Fitting a nanobody to acyl carrier protein

A serine in an Asp-Ser-Leu motif is the landmark of this site. In acyl carrier proteins, it holds the arm that carries growing acyl chains. Our target is an acyl carrier protein from Escherichia, and our binder is a nanobody. Every structure and binding effect here is computed, so however believable, none is a measurement.

Target: MIQNDKVFTSICSIIAEAKGISQDDITPKTRLSSLGLDSLDFVELMVLCKREFAVNISSSFLSENKDISILQLCDYINTEVKAMSRNSS

Starting nanobody: QVQLQESGGGLVQAGGSLRLSCAASERLSGLALVGWFRQAPGREREFLAQIRGSSGSAYYAESVKDRTTISRDNAKNTVYLEMNNLNADDTGIYFCAALKFLDESLLEFELYWGQGTQVTVSS

Co-folded model of the target and the binder:
């Protein structure tokens, strides 16, 4: 179910490309902290989320939540998508 | 200030290919990301591909990745977009964009955009 989610597939795809690993090595339980993400990796995620989902992920959120799972990140983004629909002009 | 100049647009036959260039005013290694977007009339700007200025690692939009290549030439400070098997839906203004860190530790950045180059695909 989650593996067909557009947020999940997009996030896994960009991380896999950035880190040179297979998307199959990234699961919903994978912790962000385990992926060795650097500043450019995080900015790519931020830009992807803004571009694909109209969600602005703050730098403080990413720096404060490096130990969350991919599933938890996707849940956060999907929740923000719903919130952004109330705030869009 | 990062200045970007696109070139290579024009009229292309359906089934043909395009190769666009984006010349940057500074070294590509100093740019976090360089990307290509397009905008068809009456549609939102669409992401196509991006490349890391330092490493050359590329990422593609799913809708075009099977026929699209982004590349760079560090000596010329230029990023390229090649797209094959064009059709009428590929008509639009193609934009180059660059992302540069203002403060990397705070993940603060600025986006710079080129003026765009028109690509028209005739059927």
């Amino acid at each position: 179910m989650i593996q067909n989610d557009k947020v999940f597939t997009s996030i896994c795809s960009i991380i896999a490309e950035a880190k040179g690993i297979s998307q199959d090595d990234i699961t919903p339980k994978t912790r962000l902290s385990s992926l060795g993400l650097d500043s450019l990796d995080f900015v790519e995620l931020m830009v992807l989320c803004k571009r694909e989902f109209a969600v602005n992920i703050s730098s403080s959120f990413l720096s404060e939540n490096k130990d969350i799972s991919i599933l938890q990140l996707c849940d956060y983004i999907n929740t923000e998508v719903k919130a952004m629909s109330r705030n869009s002009s | 200030q990062v200045q970007l100049q696109e070139s290579g647009g024009g009229l292309v036959q359906a089934g043909g290919s395009l190769r666009l260039s984006c010349a940057a005013s500074e070294r590509l290694s100093g740019l976090a990301l360089v990307g290509w977007f397009r905008q068809a009339p009456g549609r939102e700007r669409e992401f196509l591909a991006q490349i890391r200025g330092s490493s050359g690692s590329a990422y593609y939009a799913e809708s075009v990745k099977d026929r699209t290549t982004i590349s760079r030439d560090n000596a010329k400070n230029t990023v390229y977009l090649e797209m094959n098997n064009l059709n009428a839906d590929d008509t639009g203004i193609y934009f180059c964009a660059a992302l540069k860190f203002l403060d990397e530790s705070l993940l603060e950045f600025e986006l710079y955009w080129g003026q765009g180059t028109q690509v028209t695909v005739s059927s």

That serine is the target's Ser39, on a helical face that mixes greasy and charged side chains. Numbering runs sequentially along each chain, with no antibody scheme. Every swap is in the nanobody's binding loops (CDRs), and each variant is built on and compared with the incumbent, the best design so far.

1. What happens with alanine 58 to lysine in CDR2 and leucine 107 to threonine in CDR3? Prediction: computed binding goes down sharply, and no reliable pose emerges. Ala58 only grazes the target's Glu17, whereas Leu107 nestles among its Ser39, Phe42, Val43, Met46 and Ser59. A small, polar threonine probably fills that space poorly, though the lysine may share the blame.

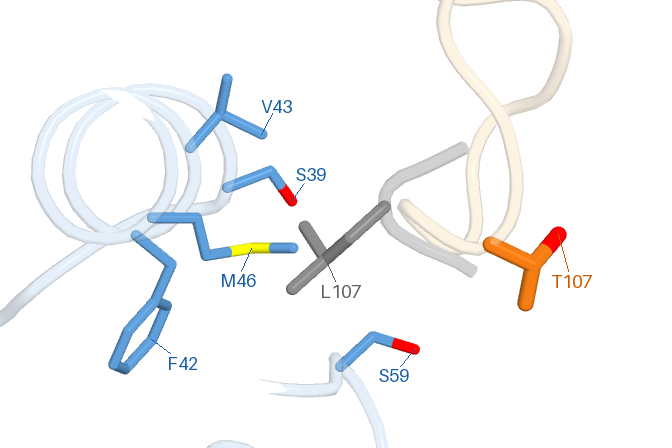
Leucine 107 to threonine, overlaid on the incumbent's pose near Phe42, Val43 and Met46, with the old side chain gray, the new one orange and target residues blue. These views use one predicted model apiece and draw its polar contacts as dashes; the text follows the consensus of the predictions, so the two can differ.

2. How does tyrosine 59 to methionine, in CDR2, fare alone? Prediction: it comes out behind. The tyrosine lies against the target's Ser13, Ile14 and Leu48, while methionine keeps only Ile14. The binder's Phe109 picks up the target's Met46, but that apparently cannot replace the coverage of a broad ring.

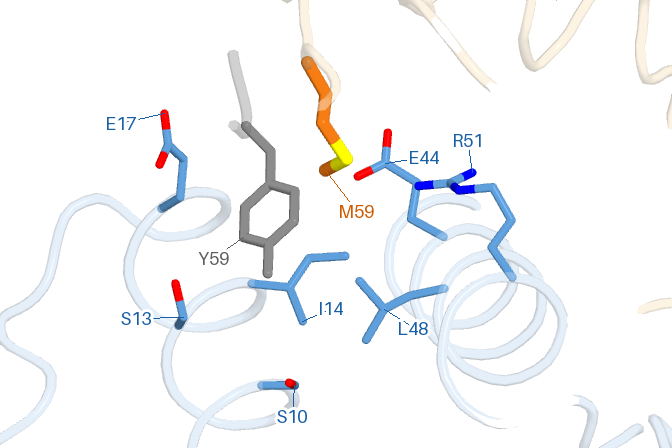
Tyrosine 59 to methionine, beside the target's Ser13, Ile14 and Leu48.

3. What about glutamate 104 to lysine with leucine 111 to phenylalanine, both in CDR3? Prediction: affinity rises, and this becomes the incumbent. Lys104 still rests on the target's Ser39 and adds a backbone hydrogen bond to it. Phe111 reaches the target's Val47, where leucine had no lasting contact. Removing a negative charge near an acidic surface could help, as could the larger ring, but their effects cannot be separated.

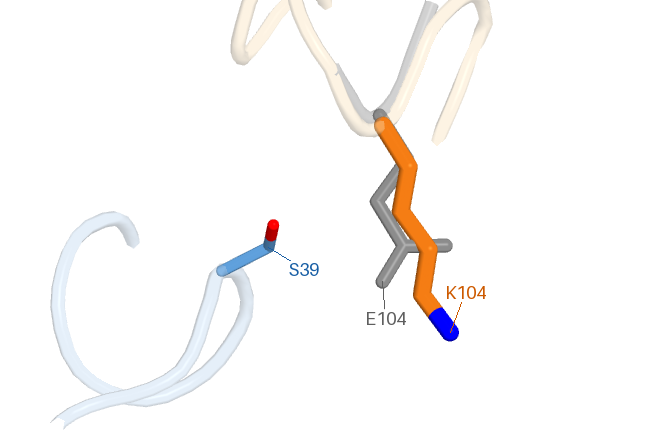
Glutamate 104 to lysine, beside the target's Ser39.

4. Can leucine 99 to phenylalanine and phenylalanine 109 to leucine trade side chains within CDR3? Prediction: the modelled interaction gets much weaker, with no dependable pose. In the incumbent, both touch the target's Val43, and Phe109 also covers Val47. The trade preserves overall greasiness, which suggests that the placement of bulk matters.

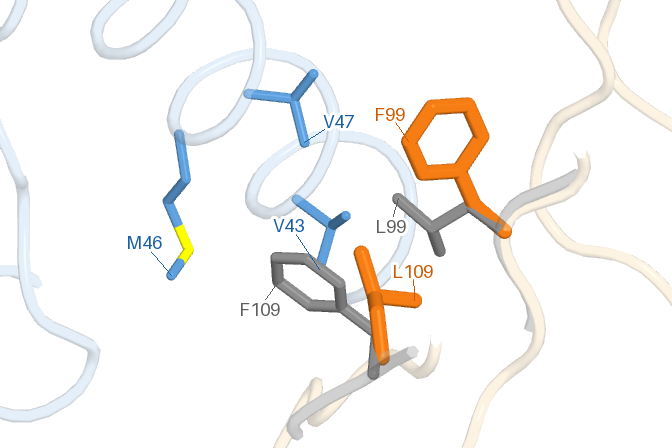
Leucine 99 to phenylalanine and phenylalanine 109 to leucine, overlaid on the incumbent's pose near Val43 and Val47.

5. What does phenylalanine 101 to isoleucine do in CDR3? Prediction: computed binding goes up, and the swap is carried forward. Isoleucine keeps the ring's contacts with the target's Leu40 and Val43 but lets go of Ser39. A compact, branched side chain may fit these aliphatic neighbours better, although the contacts alone do not explain the gain.

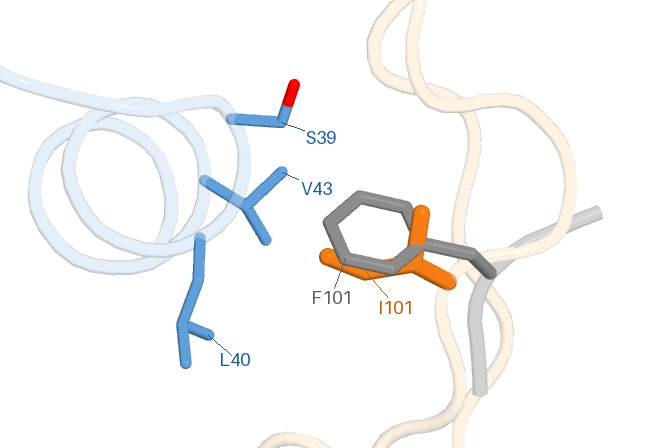
Phenylalanine 101 to isoleucine, with the target's Ser39, Leu40 and Val43.

6. Where do leucine 33 to aspartate in CDR1 and leucine 106 to threonine in CDR3 lead? Prediction: affinity falls steeply. Leu33 leans on the target's Glu44, so aspartate brings one negative charge close to another. Thr106 retains the backbone hydrogen bond to the target's Ser59, and the binder's Leu99 gains contact with Val47. Repulsion is the likeliest explanation, though it is not isolated.

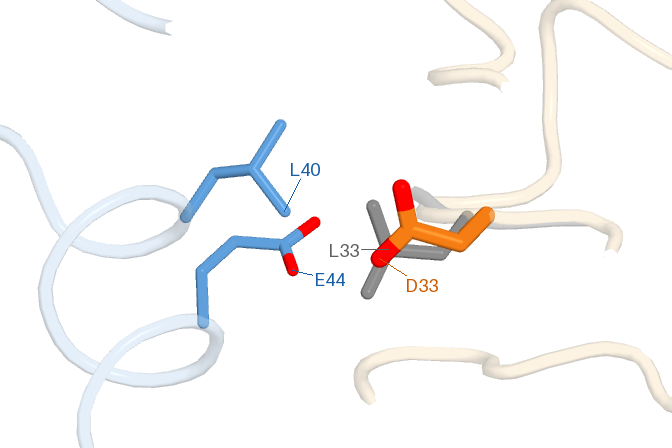
Leucine 33 to aspartate, near the target's Leu40 and Glu44.

7. What follows from arginine 52 to asparagine in CDR2 and lysine 104 to histidine in CDR3? Prediction: this variant comes out far behind. Arg52 forms salt bridges with the target's Asp41 and Glu44 and lies against Ala18 and Leu40. The short, neutral asparagine merely brushes Leu40, which the binder's Ala32 now contacts. His104 still touches and hydrogen-bonds to the target's Ser39, so the lost bridges look like the main cost.

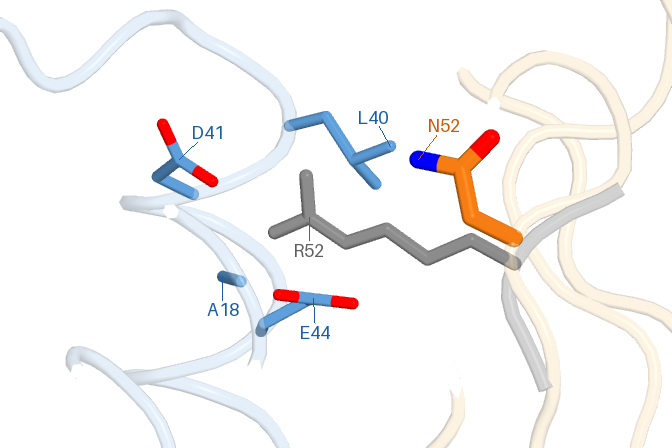
Arginine 52 to asparagine, with the target's Leu40, Asp41 and Glu44.

8. How about leucine 33 to asparagine in CDR1 with lysine 104 to asparagine in CDR3? Prediction: affinity decreases greatly, and the complex has no trustworthy pose. The swaps remove the side chains that meet the target's Glu44 and Ser39, respectively. Asparagine is neutral, so if position 33 is responsible, losing leucine's nonpolar surface may hurt even without repulsion.

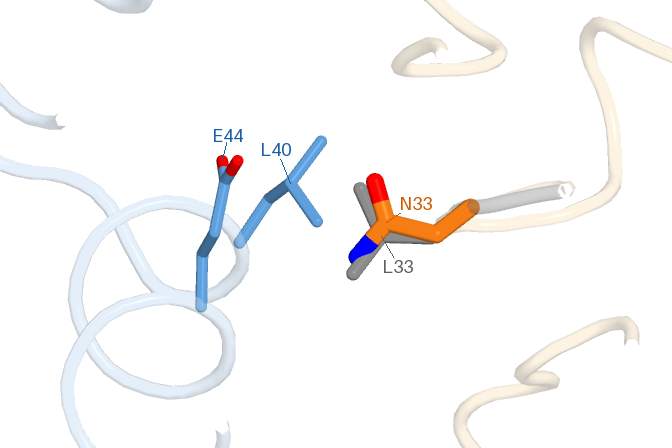
Leucine 33 to asparagine, overlaid on the incumbent's pose near Leu40 and Glu44.

9. What comes of alanine 32 to isoleucine in CDR1 and serine 57 to asparagine in CDR2? Prediction: computed binding goes far down, leaving the pose uncertain. Ala32 just skims the target's Leu40, and Ser57 hydrogen-bonds to the backbone of its Glu17. Both replacements are larger, so crowding or a disrupted hydrogen bond could be responsible.

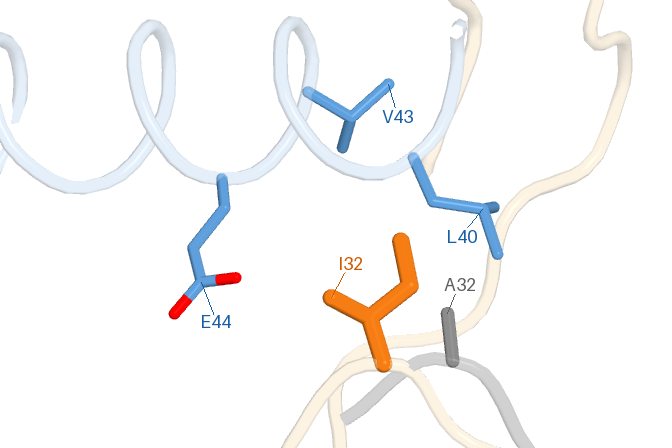
Alanine 32 to isoleucine, near the target's Leu40, Val43 and Glu44.

10. What is the effect of tyrosine 59 to phenylalanine in CDR2 and leucine 107 to isoleucine in CDR3? Prediction: the modelled interaction gets far weaker, without a settled pose. One swap removes a hydroxyl from the ring beside the target's Ser13, Ile14 and Leu48. The other moves a branch in the side chain beside its Phe42, Val43 and Met46. The earlier contacts do not explain so large a loss, though exact shape may matter.

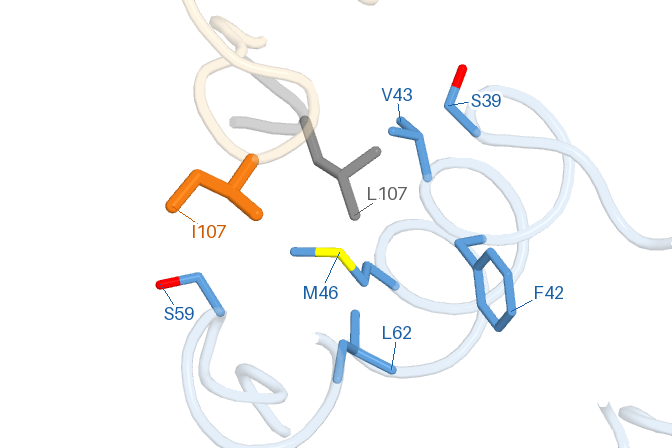
Leucine 107 to isoleucine, among the target's Phe42, Val43, Met46 and Ser59.

11. How does tyrosine 59 to methionine in CDR2 pair with phenylalanine 109 to asparagine in CDR3? Prediction: it comes out a long way behind, with no convincing pose. Met59 alone was a smaller setback, on an earlier incumbent. The extra loss plausibly comes from replacing the ring over the target's Val43 and Val47 with a small polar amide.

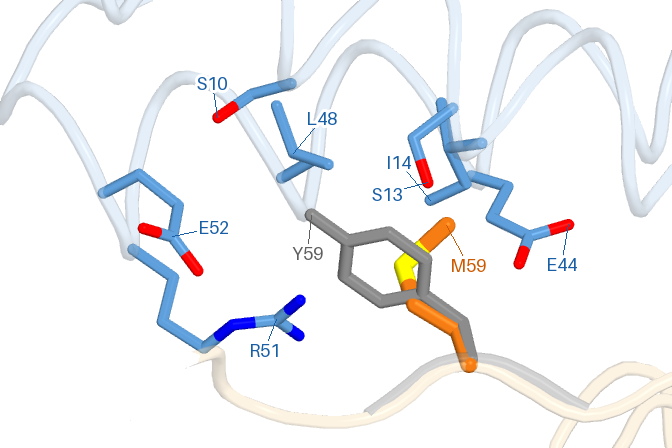
Tyrosine 59 to methionine, overlaid on the incumbent's pose near Ser13, Ile14 and Leu48.

12. And alanine 32 to glycine in CDR1 with phenylalanine 109 to tyrosine in CDR3? Prediction: affinity increases, and both swaps join the incumbent. Gly32 grazes the target's Leu40 as alanine did, and Tyr109 covers its Val43 and Val47 as phenylalanine did. These unchanged contacts leave the gain unexplained. Unlike leucine or asparagine, tyrosine does preserve the ring at 109.

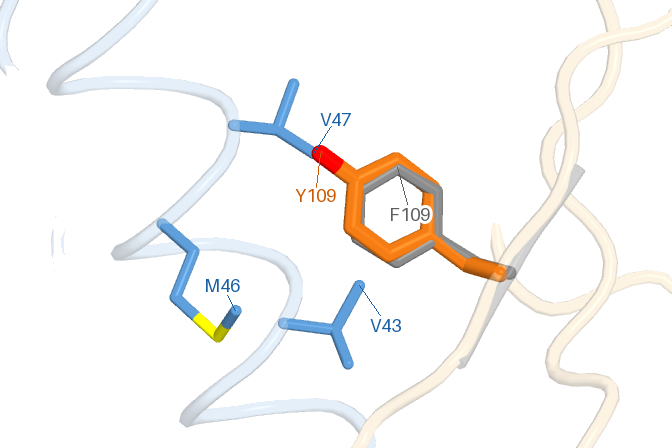
Phenylalanine 109 to tyrosine, with the target's Val43, Met46 and Val47.

13. What if CDR2 takes arginine 52 to tyrosine and tyrosine 59 to methionine? Prediction: computed binding goes down heavily, and no firm pose is found. Tyr52 has no positive charge to offer the target's Asp41 and Glu44. That probably compounds the packing loss seen earlier with Met59.

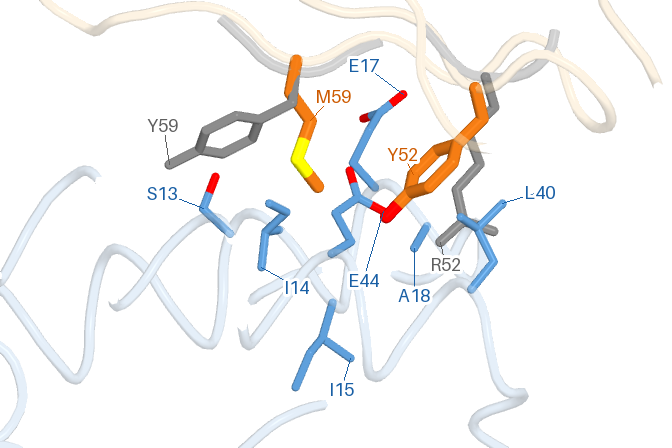
Arginine 52 to tyrosine and tyrosine 59 to methionine, overlaid on the incumbent's pose near Ile14, Ala18, Leu40 and Glu44.

14. How do arginine 52 to lysine in CDR2 and leucine 107 to methionine in CDR3 compare? Prediction: affinity falls a great deal. Lys52 keeps the salt bridges to the target's Asp41 and Glu44, and touches Leu40 and Glu44, but loses Ala18. Met107 holds on to the target's Phe42 and Ser59 while giving up Ser39, Val43 and Met46. Thinner packing at 107 is a likely cause, though lysine may also be an imperfect stand-in for arginine.

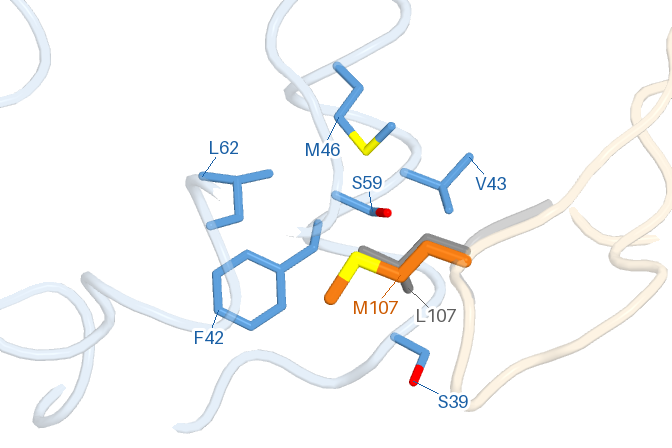
Leucine 107 to methionine, among the target's Ser39, Phe42, Val43, Met46 and Ser59.

15. What results from serine 57 to aspartate and tyrosine 59 to serine, both in CDR2? Prediction: the modelled interaction gets drastically weaker, and the pose is unresolved. Aspartate puts an acid where serine bonded to the backbone of the target's Glu17, itself acidic. Serine at 59 is probably too short to span the target's Ser13, Ile14 and Leu48. Either could account for the loss.

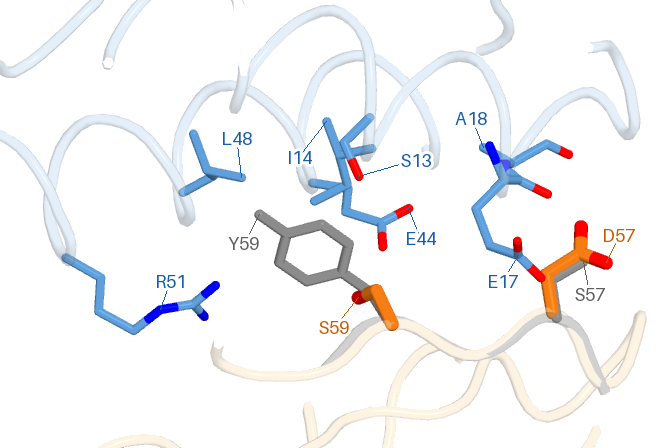
Serine 57 to aspartate and tyrosine 59 to serine, overlaid on the incumbent's pose near Ile14, Glu17 and Leu48.

16. What does arginine 52 to aspartate, in CDR2, do by itself? Prediction: it comes out far behind, with no credible pose. The positive partner of the target's Asp41 and Glu44 becomes a short, negative side chain. Attraction presumably turns to repulsion, and the packing against Ala18 and Leu40 probably goes too.

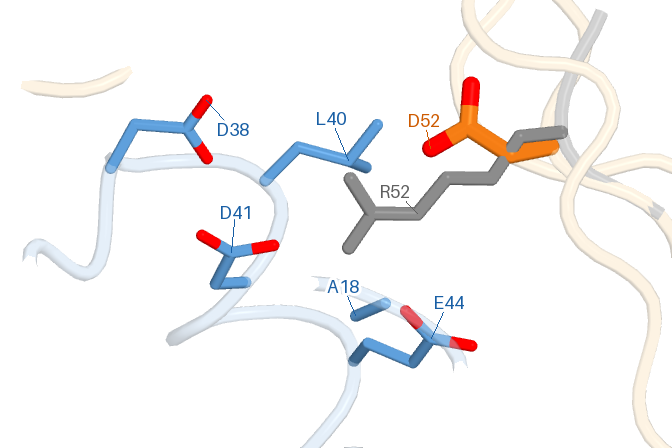
Arginine 52 to aspartate, overlaid on the incumbent's pose near Asp38, Asp41 and Glu44.

The overall best is variant 12, which carries Gly32, Ile101, Lys104, Tyr109 and Phe111. It comes out far ahead of the start in the prediction, with a confidently modelled interface.

Final nanobody: QVQLQESGGGLVQAGGSLRLSCAASERLSGLGLVGWFRQAPGREREFLAQIRGSSGSAYYAESVKDRTTISRDNAKNTVYLEMNNLNADDTGIYFCAALKILDKSLLEYEFYWGQGTQVTVSS

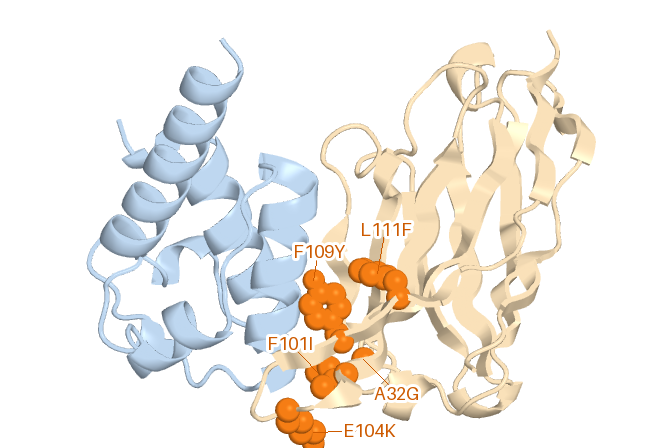
The final complex, with the target pale blue, the binder pale orange and side chains that differ from the start as orange spheres.

So what does this target want? The predictions favor well-fitted nonpolar cover for its Leu40, Phe42, Val43, Met46 and Val47. The nanobody supplies leucines at 33, 99 and 107, isoleucine rather than phenylalanine at 101, and rings at 109 and 111. They also favor arginine at binder position 52, facing the target's Asp41 and Glu44, and tyrosine at 59 across its Ser13, Ile14 and Leu48.

Around that core, the binder's Lys104 rests on Ser39, Ser57 bonds to the backbone of Glu17, and the backbone of Leu106 bonds to Ser59. Its Phe47 and Gln50 meet the target's Arg51, although neither is varied here.

The predictions argue against acids at binder positions 33, 52 and 57, extra bulk at 32, and losing the ring at 59 or 109. Every variant that replaces Leu107 also falls far behind, even with a similar side chain. Most of these warnings come from paired swaps, so the clearest evidence is for Arg52, Tyr59 and Ile101, the positions changed alone.